# Designing a nanobody against an Ekhidna HEAT repeat protein

The target is a HEAT repeat-containing protein from Ekhidna, possibly a single domain of it.

Target sequence: MPIQDQLAYALDRNDQEPNKILAKQIVDAGGEKEIRELISFIETKPNQRAKSDAILTMAYVAELSPKLMAGQIDFLTHQLASSINRVIFGSMIALAHVAHMRKEKLYKALPKIIDAMDDGTVVTRDHGYRIMITLYADERFQEDMFLLIQEQLIKAPSNQLGQYTERLIPVLNKLHLNTLIETLEERRSDVTNEYHINRLNKNLKKLYKLL

Starting nanobody, numbered sequentially rather than by an antibody scheme: QVQLVESGGGLVQPGGSLRLSCAASGFTFSEYGPKVMGWFRQAPGQGLEAVAAIYYSGRITYYADSVKGRFTISRDNSKNTLYLQMNSLRAEDTAVYYCAAIKHWIRVRFREADYWGQGTLVTVSS

Backbone model:
């Protein structure tokens, strides 16, 4: 059975379970041929549902077996320029899962990753941010990533600011501590939701103790 | 028709000061355009080096280690103009200085910019 016939759209399904099942089957089969088949199908420019389901299947493969998808960074990065939201965030999810294996390749892809984040919805921004954190943890990229992370913290909606801060704290270089505190203190003036303020204050307490 | 025009270069003695200007036209320095403006330099026989950069918000700046404490980047949004105040100049600051408008900070590391000026020469010599 052709791999595209096993996608949710081909089974007339609106849920992701067919795509998750297919991803497990791809991983169990060793995966390389099946991934090439998915890529070939996507390159035939199928309709939006079909393309979305194929990309989301690749994201599930990346989650289950990052090594099977680690070779597809150029392809996934190219998909970030899509007009289809599910293609964009599915590709970003896949990239985030493989970033730890291909840090230099992901660093070189950052211009396109950031372009997609600027125009992206919550899922796209969240997974792009996770890539930045993965690269930040590596001393080779840390200074560049801190500048990008600062921009994300300045821009973050108040309901995401806490999560973004909490992802950074475990890997934070002490040299960036004062700058991070300053950035978050500036956000006090525009964060008004009670739960978001409480989370911001909790994170600031953690940071002040690290001084 | 985006244009970046540098001015303010010249000959100066060590320890002296210069102020470079970059007049921008054809775009607005904003969240929706180039987010970063900066100064690069190229000394004789050397590669291109990032000197200083500033985000459109004015909140985030970068300085090369070699210029920290001596150079100040700033901007005047009403004139769409970028500045580089260079104090305590040294012979090793001699270079052609280029203004650049850059979509995102990371492109600075790849020496990518959407727009470049033609450059202005700074010579520091006794």
């Amino acid at each position: 059975m052709p791999i595209q016939d096993q996608l949710a759209y081909a089974l007339d399904r609106n849920d992701q379970e067919p795509n998750k099942i297919l991803a497990k089957q791809i991983v169990d089969a060793g995966g390389e041929k099946e991934i090439r088949e998915l890529i070939s199908f996507i390159e035939t420019k199928p309709n939006q549902r079909a393309k979305s389901d194929a990309i989301l299947t690749m994201a599930y493969v990346a989650e289950l077996s990052p090594k099977l998808m680690a070779g597809q960074i150029d392809f996934l990065t190219h998909q970030l320029a899509s007009s289809i939201n599910r293609v964009i965030f599915g590709s970003m999810i896949a990239l985030a899962h493989v970033a730890h294996m291909r840090k230099e390749k992901l660093y070189k892809a950052l211009p396109k990753i950031i372009d997609a984040m600027d125009d992206g919805t919550v899922v796209t921004r969240d997974h792009g941010y996770r890539i930045m954190i993965t690269l930040y943890a590596d001393e080779r990229f840390q200074e560049d990533m801190f500048l990008l992370i600062q921009e994300q913290l300045i821009k973050a909606p108040s309901n995401q600011l806490g999560q973004y801060t909490e992802r950074l704290i475990p890997v934070l270089n002490k040299l960036h501590l004062n700058t991070l505190i300053e950035t978050l203190e500036e956000r006090r003036s525009d964060v008004t939701n009670e739960y978001h303020i409480n989370r911001l204050n909790k994170n600031l307490k953690k940071l002040y103790k690290l001084l | 028709q985006v244009q970046l025009v540098e001015s303010g270069g010249g000959l100066v003695q060590p320890g002296g000061s210069l102020r470079l200007s970059c007049a921008a036209s054809g775009f607005t320095f904003s969240e929706y355009g180039p987010k970063v403006m900066g100064w690069f330099r190229q000394a004789p026989g050397q590669g291109l080096e990032a000197v200083a950069a500033i985000y459109y918000s004015g909140r985030i700046t970068y300085y090369a280690d070699s210029v920290k404490g001596r150079f100040t980047i700033s901007r005047d949004n009403s004139k769409n103009t970028l500045y580089l105040q260079m104090n305590s100049l040294r012979a090793e600051d001699t270079a052609v200085y280029y203004c650049a408008a850059i979509k995102h900070w990371i492109r600075v590391r790849f020496r990518e910019a959407d727009y470049w000026g033609q450059g202005t020469l700074v010579t520091v010599s006794s």

All structures and binding effects described here come from computation, not experiment.

## Design 1

Problem: What does Ile106→Glu, in the nanobody's CDR3 loop, do to binding?

Solution: It is expected to hurt badly, so the starting nanobody remains the current lead. Ile106 nestles among target Tyr107, Leu110, Pro111, Ile114, Asp144 and Leu148, whereas the glutamate variant cannot be placed reliably. A negative charge probably suits neither this largely hydrophobic patch nor the aspartate in it.

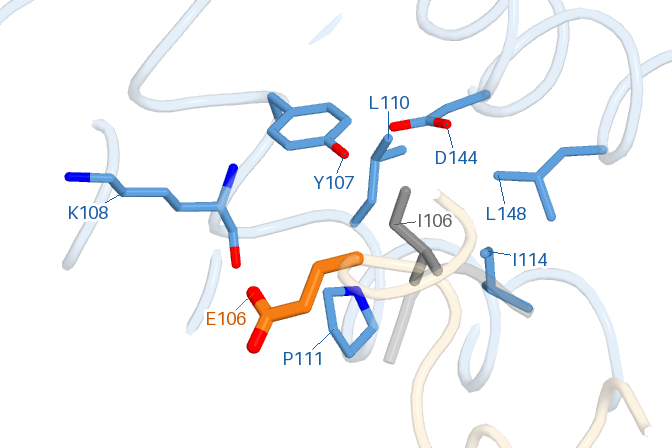
Ile106→Glu, with the old side chain gray, the new one orange and target residues, including Leu110, Ile114 and Asp144, blue. These views use one predicted model apiece and draw its polar contacts as dashes; only those that persist from model to model count as bonds in the text.

## Design 2

Problem: How does His104→Met in CDR3 fare?

Solution: This design is predicted to bind much more weakly and is dropped. His104 rests against target Ile114 and hydrogen-bonds to Asp115 and Asp118. With methionine, no dependable binding arrangement emerges, plausibly because it cannot replace those polar bonds.

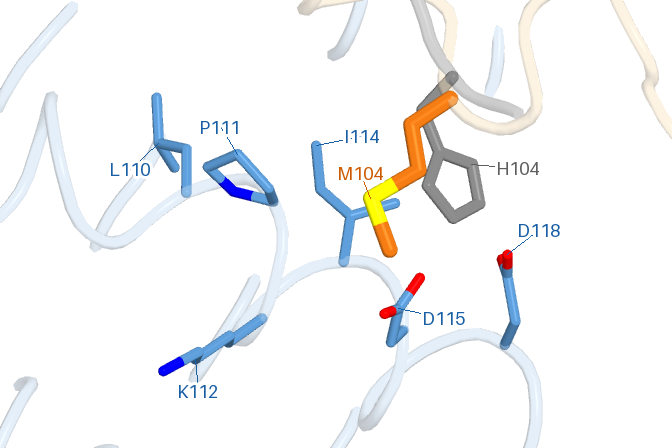
His104→Met laid onto the earlier pose, near target Ile114, Asp115 and Asp118.

## Design 3

Problem: What follows from Phe110→Leu in CDR3?

Solution: It comes out behind in the prediction, and Phe110 stays. The ring lies against target Tyr107, Lys108 and Pro111. The smaller leucine may cover that surface less well, though the variant's placement is too uncertain to tell.

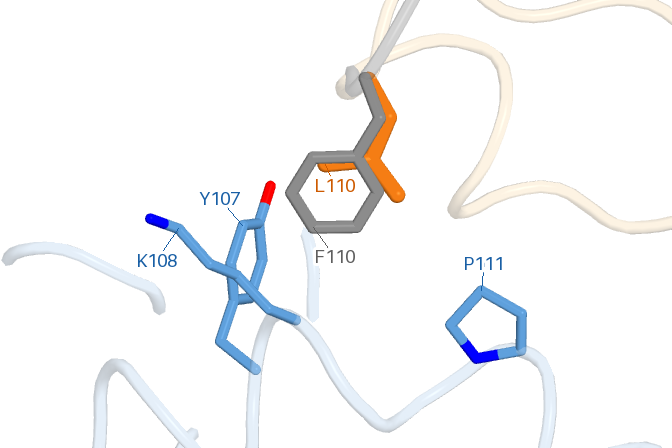
Phe110→Leu beside target Tyr107, Lys108 and Pro111.

## Design 4

Problem: What is the effect of Ile106→Leu in CDR3?

Solution: The substitution is computed to be strongly unfavorable and is discarded. The model no longer settles on a convincing complex. Leucine matches isoleucine in size and hydrophobicity but branches farther from the backbone, so shape seems to matter, either against the patch around target Leu110 and Ile114 or within the loop.

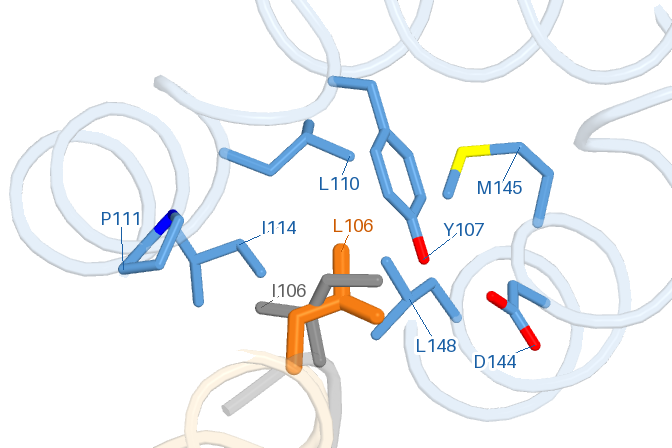
Ile106→Leu among target residues including Leu110, Pro111, Ile114 and Leu148.

## Design 5

Problem: How does Arg109→Leu in CDR3 affect binding?

Solution: The design is predicted to bind more tightly and becomes the current lead. Arg109 forms a salt bridge with target Asp144; leucine still touches that residue and also reaches Leu148. Binder Trp105 gains contact with target Leu148, and binder Tyr55 with target Ile154.

Salt bridges from binder Lys35 to target Glu151 and from binder Lys103 to target Asp115 disappear, but Lys35 also escapes the like charge of target Lys155. Added hydrophobic packing may outweigh the lost ion pairs.

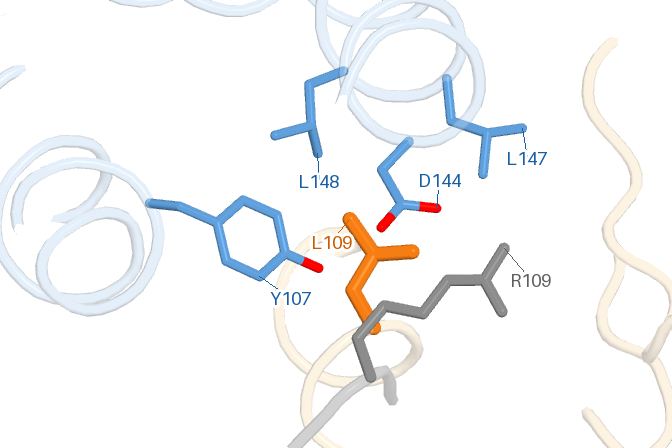
Arg109→Leu with target Tyr107, Asp144, Leu147 and Leu148.

## Design 6

Problem: What happens with Tyr55→Arg in CDR2?

Solution: It falls far behind the current lead in the prediction and is not kept. Tyr55 lies against target Glu151 and Ile154, while arginine makes only a salt bridge to Glu151. The charge pair is apparently a poor trade for the ring's packing.

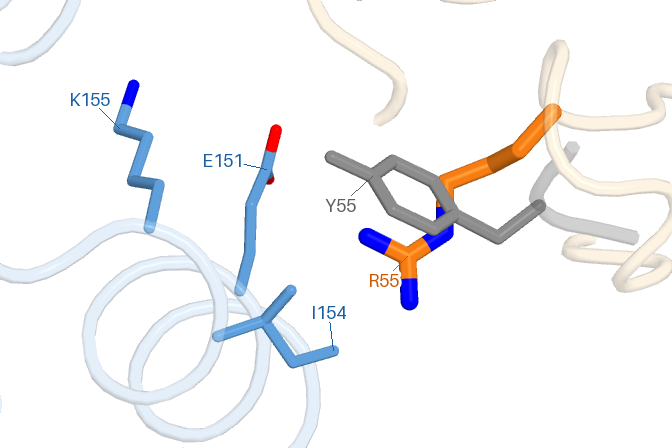
Tyr55→Arg near target Glu151, Ile154 and Lys155.

## Design 7

Problem: How does Ile106→His in CDR3 compare with the current lead?

Solution: It is less likely to bind, by the model, so isoleucine stays. In the current lead, Ile106 touches target Leu110, Pro111, Ile114 and Leu148; histidine loses both leucines. Binder Phe110 also parts from target Lys108, although binder Trp105 gains a hydrogen bond to the backbone of target Leu147. A flat, polar ring probably fits this patch less snugly.

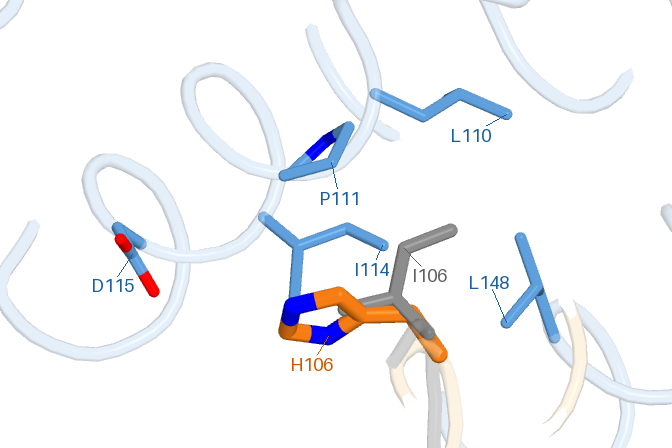
Ile106→His with target Leu110, Pro111, Ile114, Asp115 and Leu148.

## Design 8

Problem: What does Tyr55→Val + Arg59→Lys do in CDR2?

Solution: The pair is expected to hurt greatly and is set aside. Lysine preserves arginine's packing and salt bridge with target Glu186. Valine, however, loses tyrosine's hold on target Glu151 and Ile154, and binder Ile60 also leaves Glu151. Removing the ring is the likelier cause, but neither substitution is tested alone.

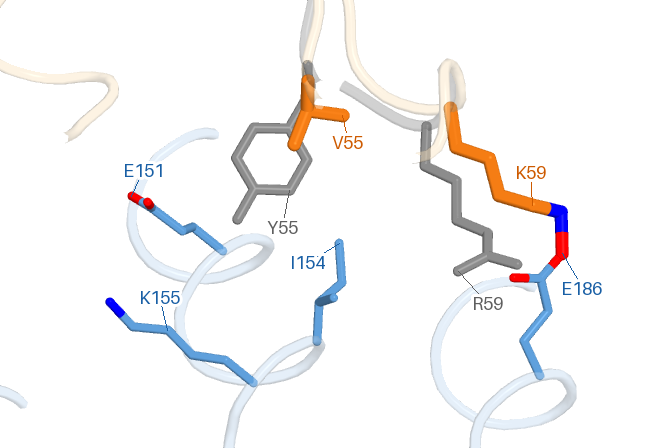
Tyr55→Val + Arg59→Lys near target Glu151, Ile154, Lys155 and Glu186.

## Design 9

Problem: What comes of Ile60→Asn + Ile106→Leu, spanning CDR2 and CDR3?

Solution: Predicted binding is much weaker, and the current lead stands. Ile60 normally meets target Gln150, Glu151 and Ile154, and Ile106 the hydrophobic patch around target Leu110, but this variant has no trustworthy placement. Ile106→Leu alone is strongly unfavorable in design 4, so asparagine's share is unknown.

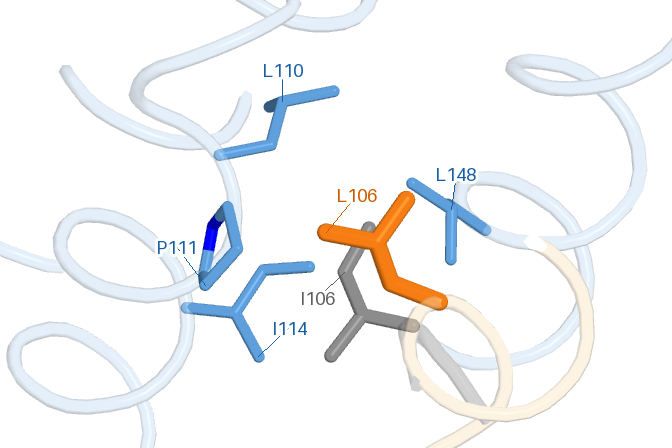
The Ile106→Leu substitution beside target Leu110, Pro111, Ile114 and Leu148.

## Design 10

Problem: How does Ile102→Leu + Arg111→Val in CDR3 turn out?

Solution: It comes out ahead in the prediction, and both substitutions join the current lead. Neither position touches the target consistently, before or after. The backbone of binder Trp105 gains a hydrogen bond to target Glu151, perhaps through a change in loop shape. Direct contacts do not explain the result or show which substitution matters.

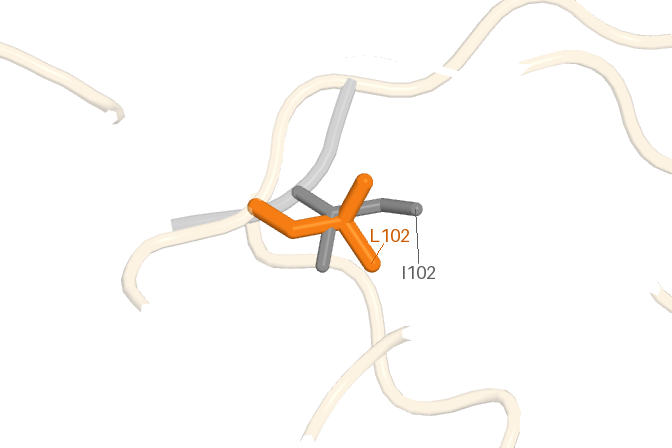
Ile102→Leu, with no target residue close enough to draw.

## Design 11

Problem: What is the effect of Arg107→Pro + Phe110→Tyr in CDR3?

Solution: The combination is computed to be highly unfavorable and is dropped. Proline removes the charge that binder Arg107 pairs with target Asp115, while tyrosine adds a hydroxyl to the ring facing target Tyr107, Lys108 and Pro111. The resulting complex is too uncertain to separate their effects.

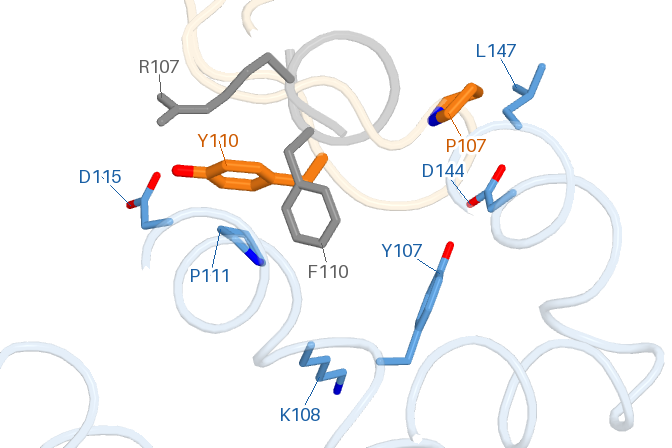
Arg107→Pro + Phe110→Tyr with target residues including Tyr107, Lys108, Pro111 and Asp115.

## Design 12

Problem: What does Arg107→Pro do by itself?

Solution: The nanobody is far less likely to bind, by the model, and the current lead is unchanged. Proline cannot form the salt bridge to target Asp115, and again no clear binding position emerges. Its rigid backbone may also be hard to accommodate with the neighboring CDR3 residues as they are.

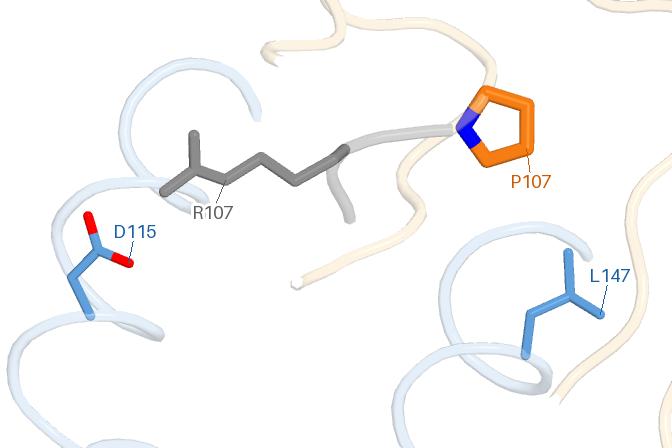
Arg107→Pro laid onto the earlier pose, with target Asp115 and Leu147.

## Design 13

Problem: How does Arg107→Pro + Val108→Gly in CDR3 fare?

Solution: The pair is expected to help, and this design becomes the current lead. The nanobody shifts on the target, and Pro107 settles against target Asp144 and Leu147 in place of arginine's salt bridge to Asp115. Where Val108 has no lasting contact, the Gly108 backbone hydrogen-bonds to target Tyr107 and Asp144.

Binder Lys35 gains packing and a salt bridge with target Asp118, and binder Tyr55 trades target Ile154 for Leu148. Hydrogen bonds from binder His104 to target Asp118 and from the binder Trp105 backbone to target Glu151 are lost.

Only the glycine separates this design from design 12, so it rescues the proline variant, probably by allowing a turn that valine resists. Whether glycine would help without proline is untested.

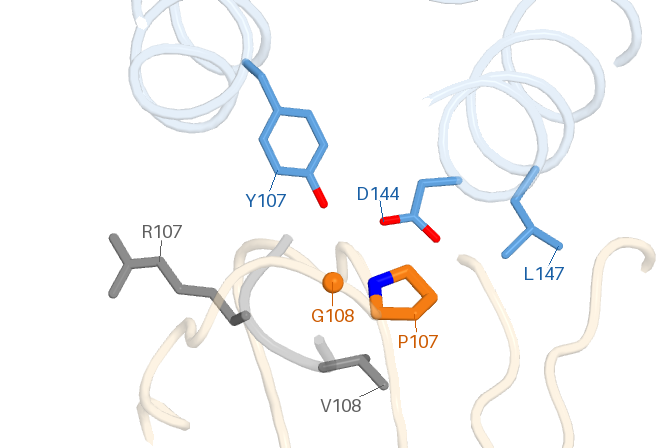
Arg107→Pro + Val108→Gly, with the old binder laid onto the new pose, near target Tyr107, Asp144 and Leu147.

## Design 14

Problem: What follows from Gly108→Phe in CDR3?

Solution: The design is predicted to bind far more weakly, so glycine stays. Phenylalanine keeps the backbone hydrogen bond to target Asp144 and leans against that residue, but loses the bond to target Tyr107. Binder Ile60 also loses touch with target Glu151. This fits the idea that the turn beside the proline needs glycine's flexibility.

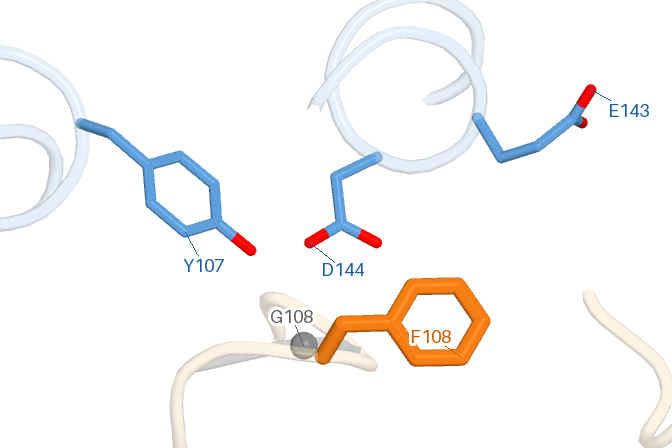
Gly108→Phe beside target Tyr107, Glu143 and Asp144.

## Design 15

Problem: How does Trp105→Arg in CDR3 affect binding?

Solution: It is expected to hurt substantially and is not carried forward. Both side chains only graze target Leu148, so their own contacts explain little. The losses lie elsewhere: binder Tyr55 leaves target Leu148, the binder Ser57 backbone loses its hydrogen bond to target Glu151, and binder His104 loses its bond to the backbone of target Pro111. Arginine may unsettle the surrounding loops.

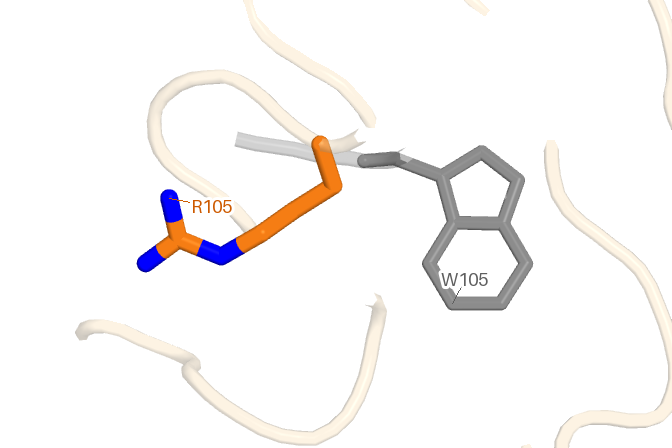
Trp105→Arg, with no target residue near enough to be shown.

## Design 16

Problem: What happens with Lys35→His in CDR1?

Solution: It comes out far behind in the prediction, and lysine is retained. Lys35 touches target Asp118 and forms a salt bridge with it, whereas the shorter, mostly neutral histidine finds no steady partner. The nanobody moves, separating its Tyr55 from target Leu148 and Glu151 and breaking its Ser57 backbone bond to Glu151.

New hydrogen bonds from binder His104 to target Asp118 and Glu151, and contact between binder Trp105 and target Leu147, apparently do not compensate. The lysine may help hold the nanobody's orientation.

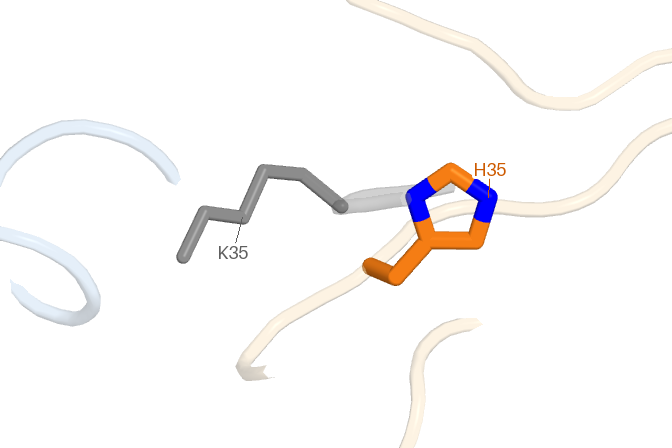
Lys35→His, with the old binder laid onto the new pose and no target residue close enough to draw.

## Design 17

Problem: What does Lys103→Gln + Trp105→Arg do in CDR3?

Solution: The pair is computed to be very unfavorable and is discarded. Glutamine gives up the salt bridge that Lys103 makes with target Asp115 in the current lead. Unlike tryptophan, which just brushes target Leu148, Arg105 forms salt bridges with target Asp118 and Glu151, but also approaches the positive target Lys155.

Binder Lys35 loses its packing against target Asp118, and binder Tyr55 and Ser57 lose the same contacts as in design 15. Arginine fares poorly in both designs, so glutamine's contribution remains unclear.

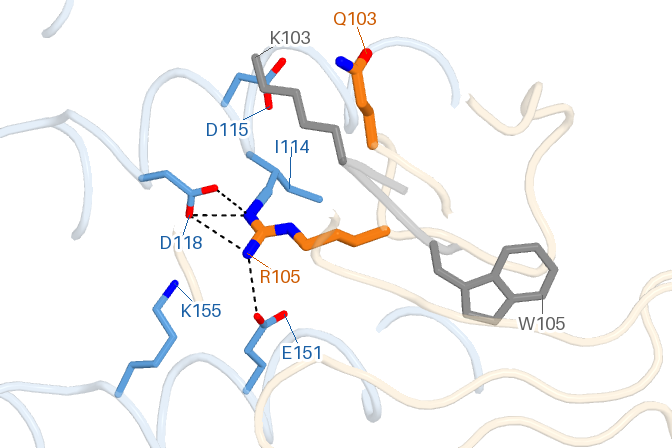
Lys103→Gln + Trp105→Arg near target Ile114, Asp115, Asp118, Glu151 and Lys155.

## Design 18

Problem: How does Trp105→Phe in CDR3 compare with the current lead?

Solution: It is predicted to bind more tightly and takes over as the current lead. Phenylalanine, like tryptophan, only skims target Leu148, and binder Lys35 loses its packing against target Asp118 while keeping the salt bridge. These contacts do not explain the gain; a smaller aromatic ring may simply sit more comfortably in the loop.

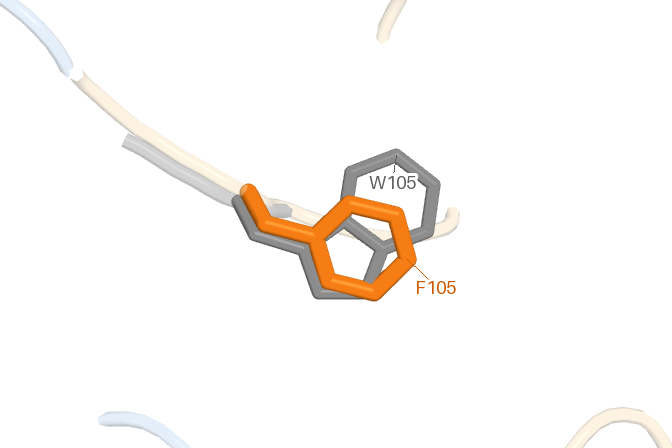
Trp105→Phe, with no target residue close enough to appear.

## What the predictions favor

The best design overall is design 18, which is predicted to bind far more tightly than the starting nanobody and has a confidently modelled interface. It carries Ile102→Leu + Trp105→Phe + Arg107→Pro + Val108→Gly + Arg109→Leu + Arg111→Val.

Final sequence: QVQLVESGGGLVQPGGSLRLSCAASGFTFSEYGPKVMGWFRQAPGQGLEAVAAIYYSGRITYYADSVKGRFTISRDNSKNTLYLQMNSLRAEDTAVYYCAALKHFIPGLFVEADYWGQGTLVTVSS

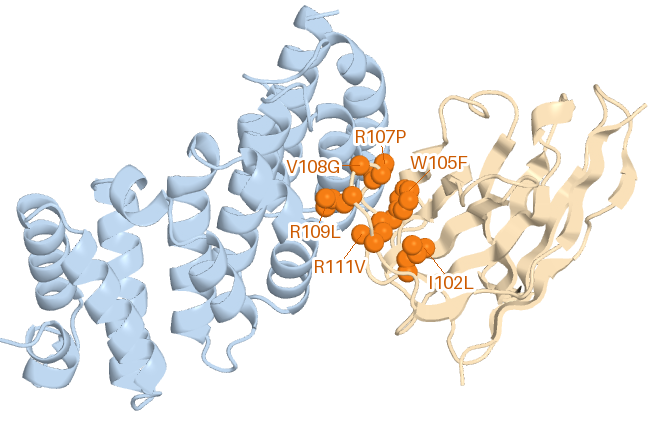
The whole final complex, with the target pale blue, the binder pale orange and side chains that differ from the start as orange spheres.

The predictions favor a binder that covers the hydrophobic surface of the target's helices and offers polar partners to the nearby acidic residues. In CDR3, that means isoleucine at 106 against target Leu110 and Pro111, and leucine at 109, which ends up against target Tyr107, Lys108 and Pro111. Between them, proline at 107 is favored together with glycine at 108, whose backbone bonds to target Tyr107 and Asp144. Binder position 105 does best with phenylalanine, despite little direct contact.

In CDR2, the model favors an aromatic Tyr55 across target Leu147, Leu148 and Glu151, with binder Ile60 and Tyr62 extending the packing. Polar anchors come from binder Lys35 at target Asp118 and binder His104 at target Asp115 and the Pro111 backbone. Binder Ser57 and Arg59 also engage target Glu151 and Glu186, respectively, though neither is tested alone.

The predictions argue against charge or altered shape at binder position 106, methionine at 104, histidine at 35, and valine or phenylalanine directly after Pro107. They also disfavor replacing the rings at 55 or 105 with arginine, even where this acidic site offers it a salt bridge.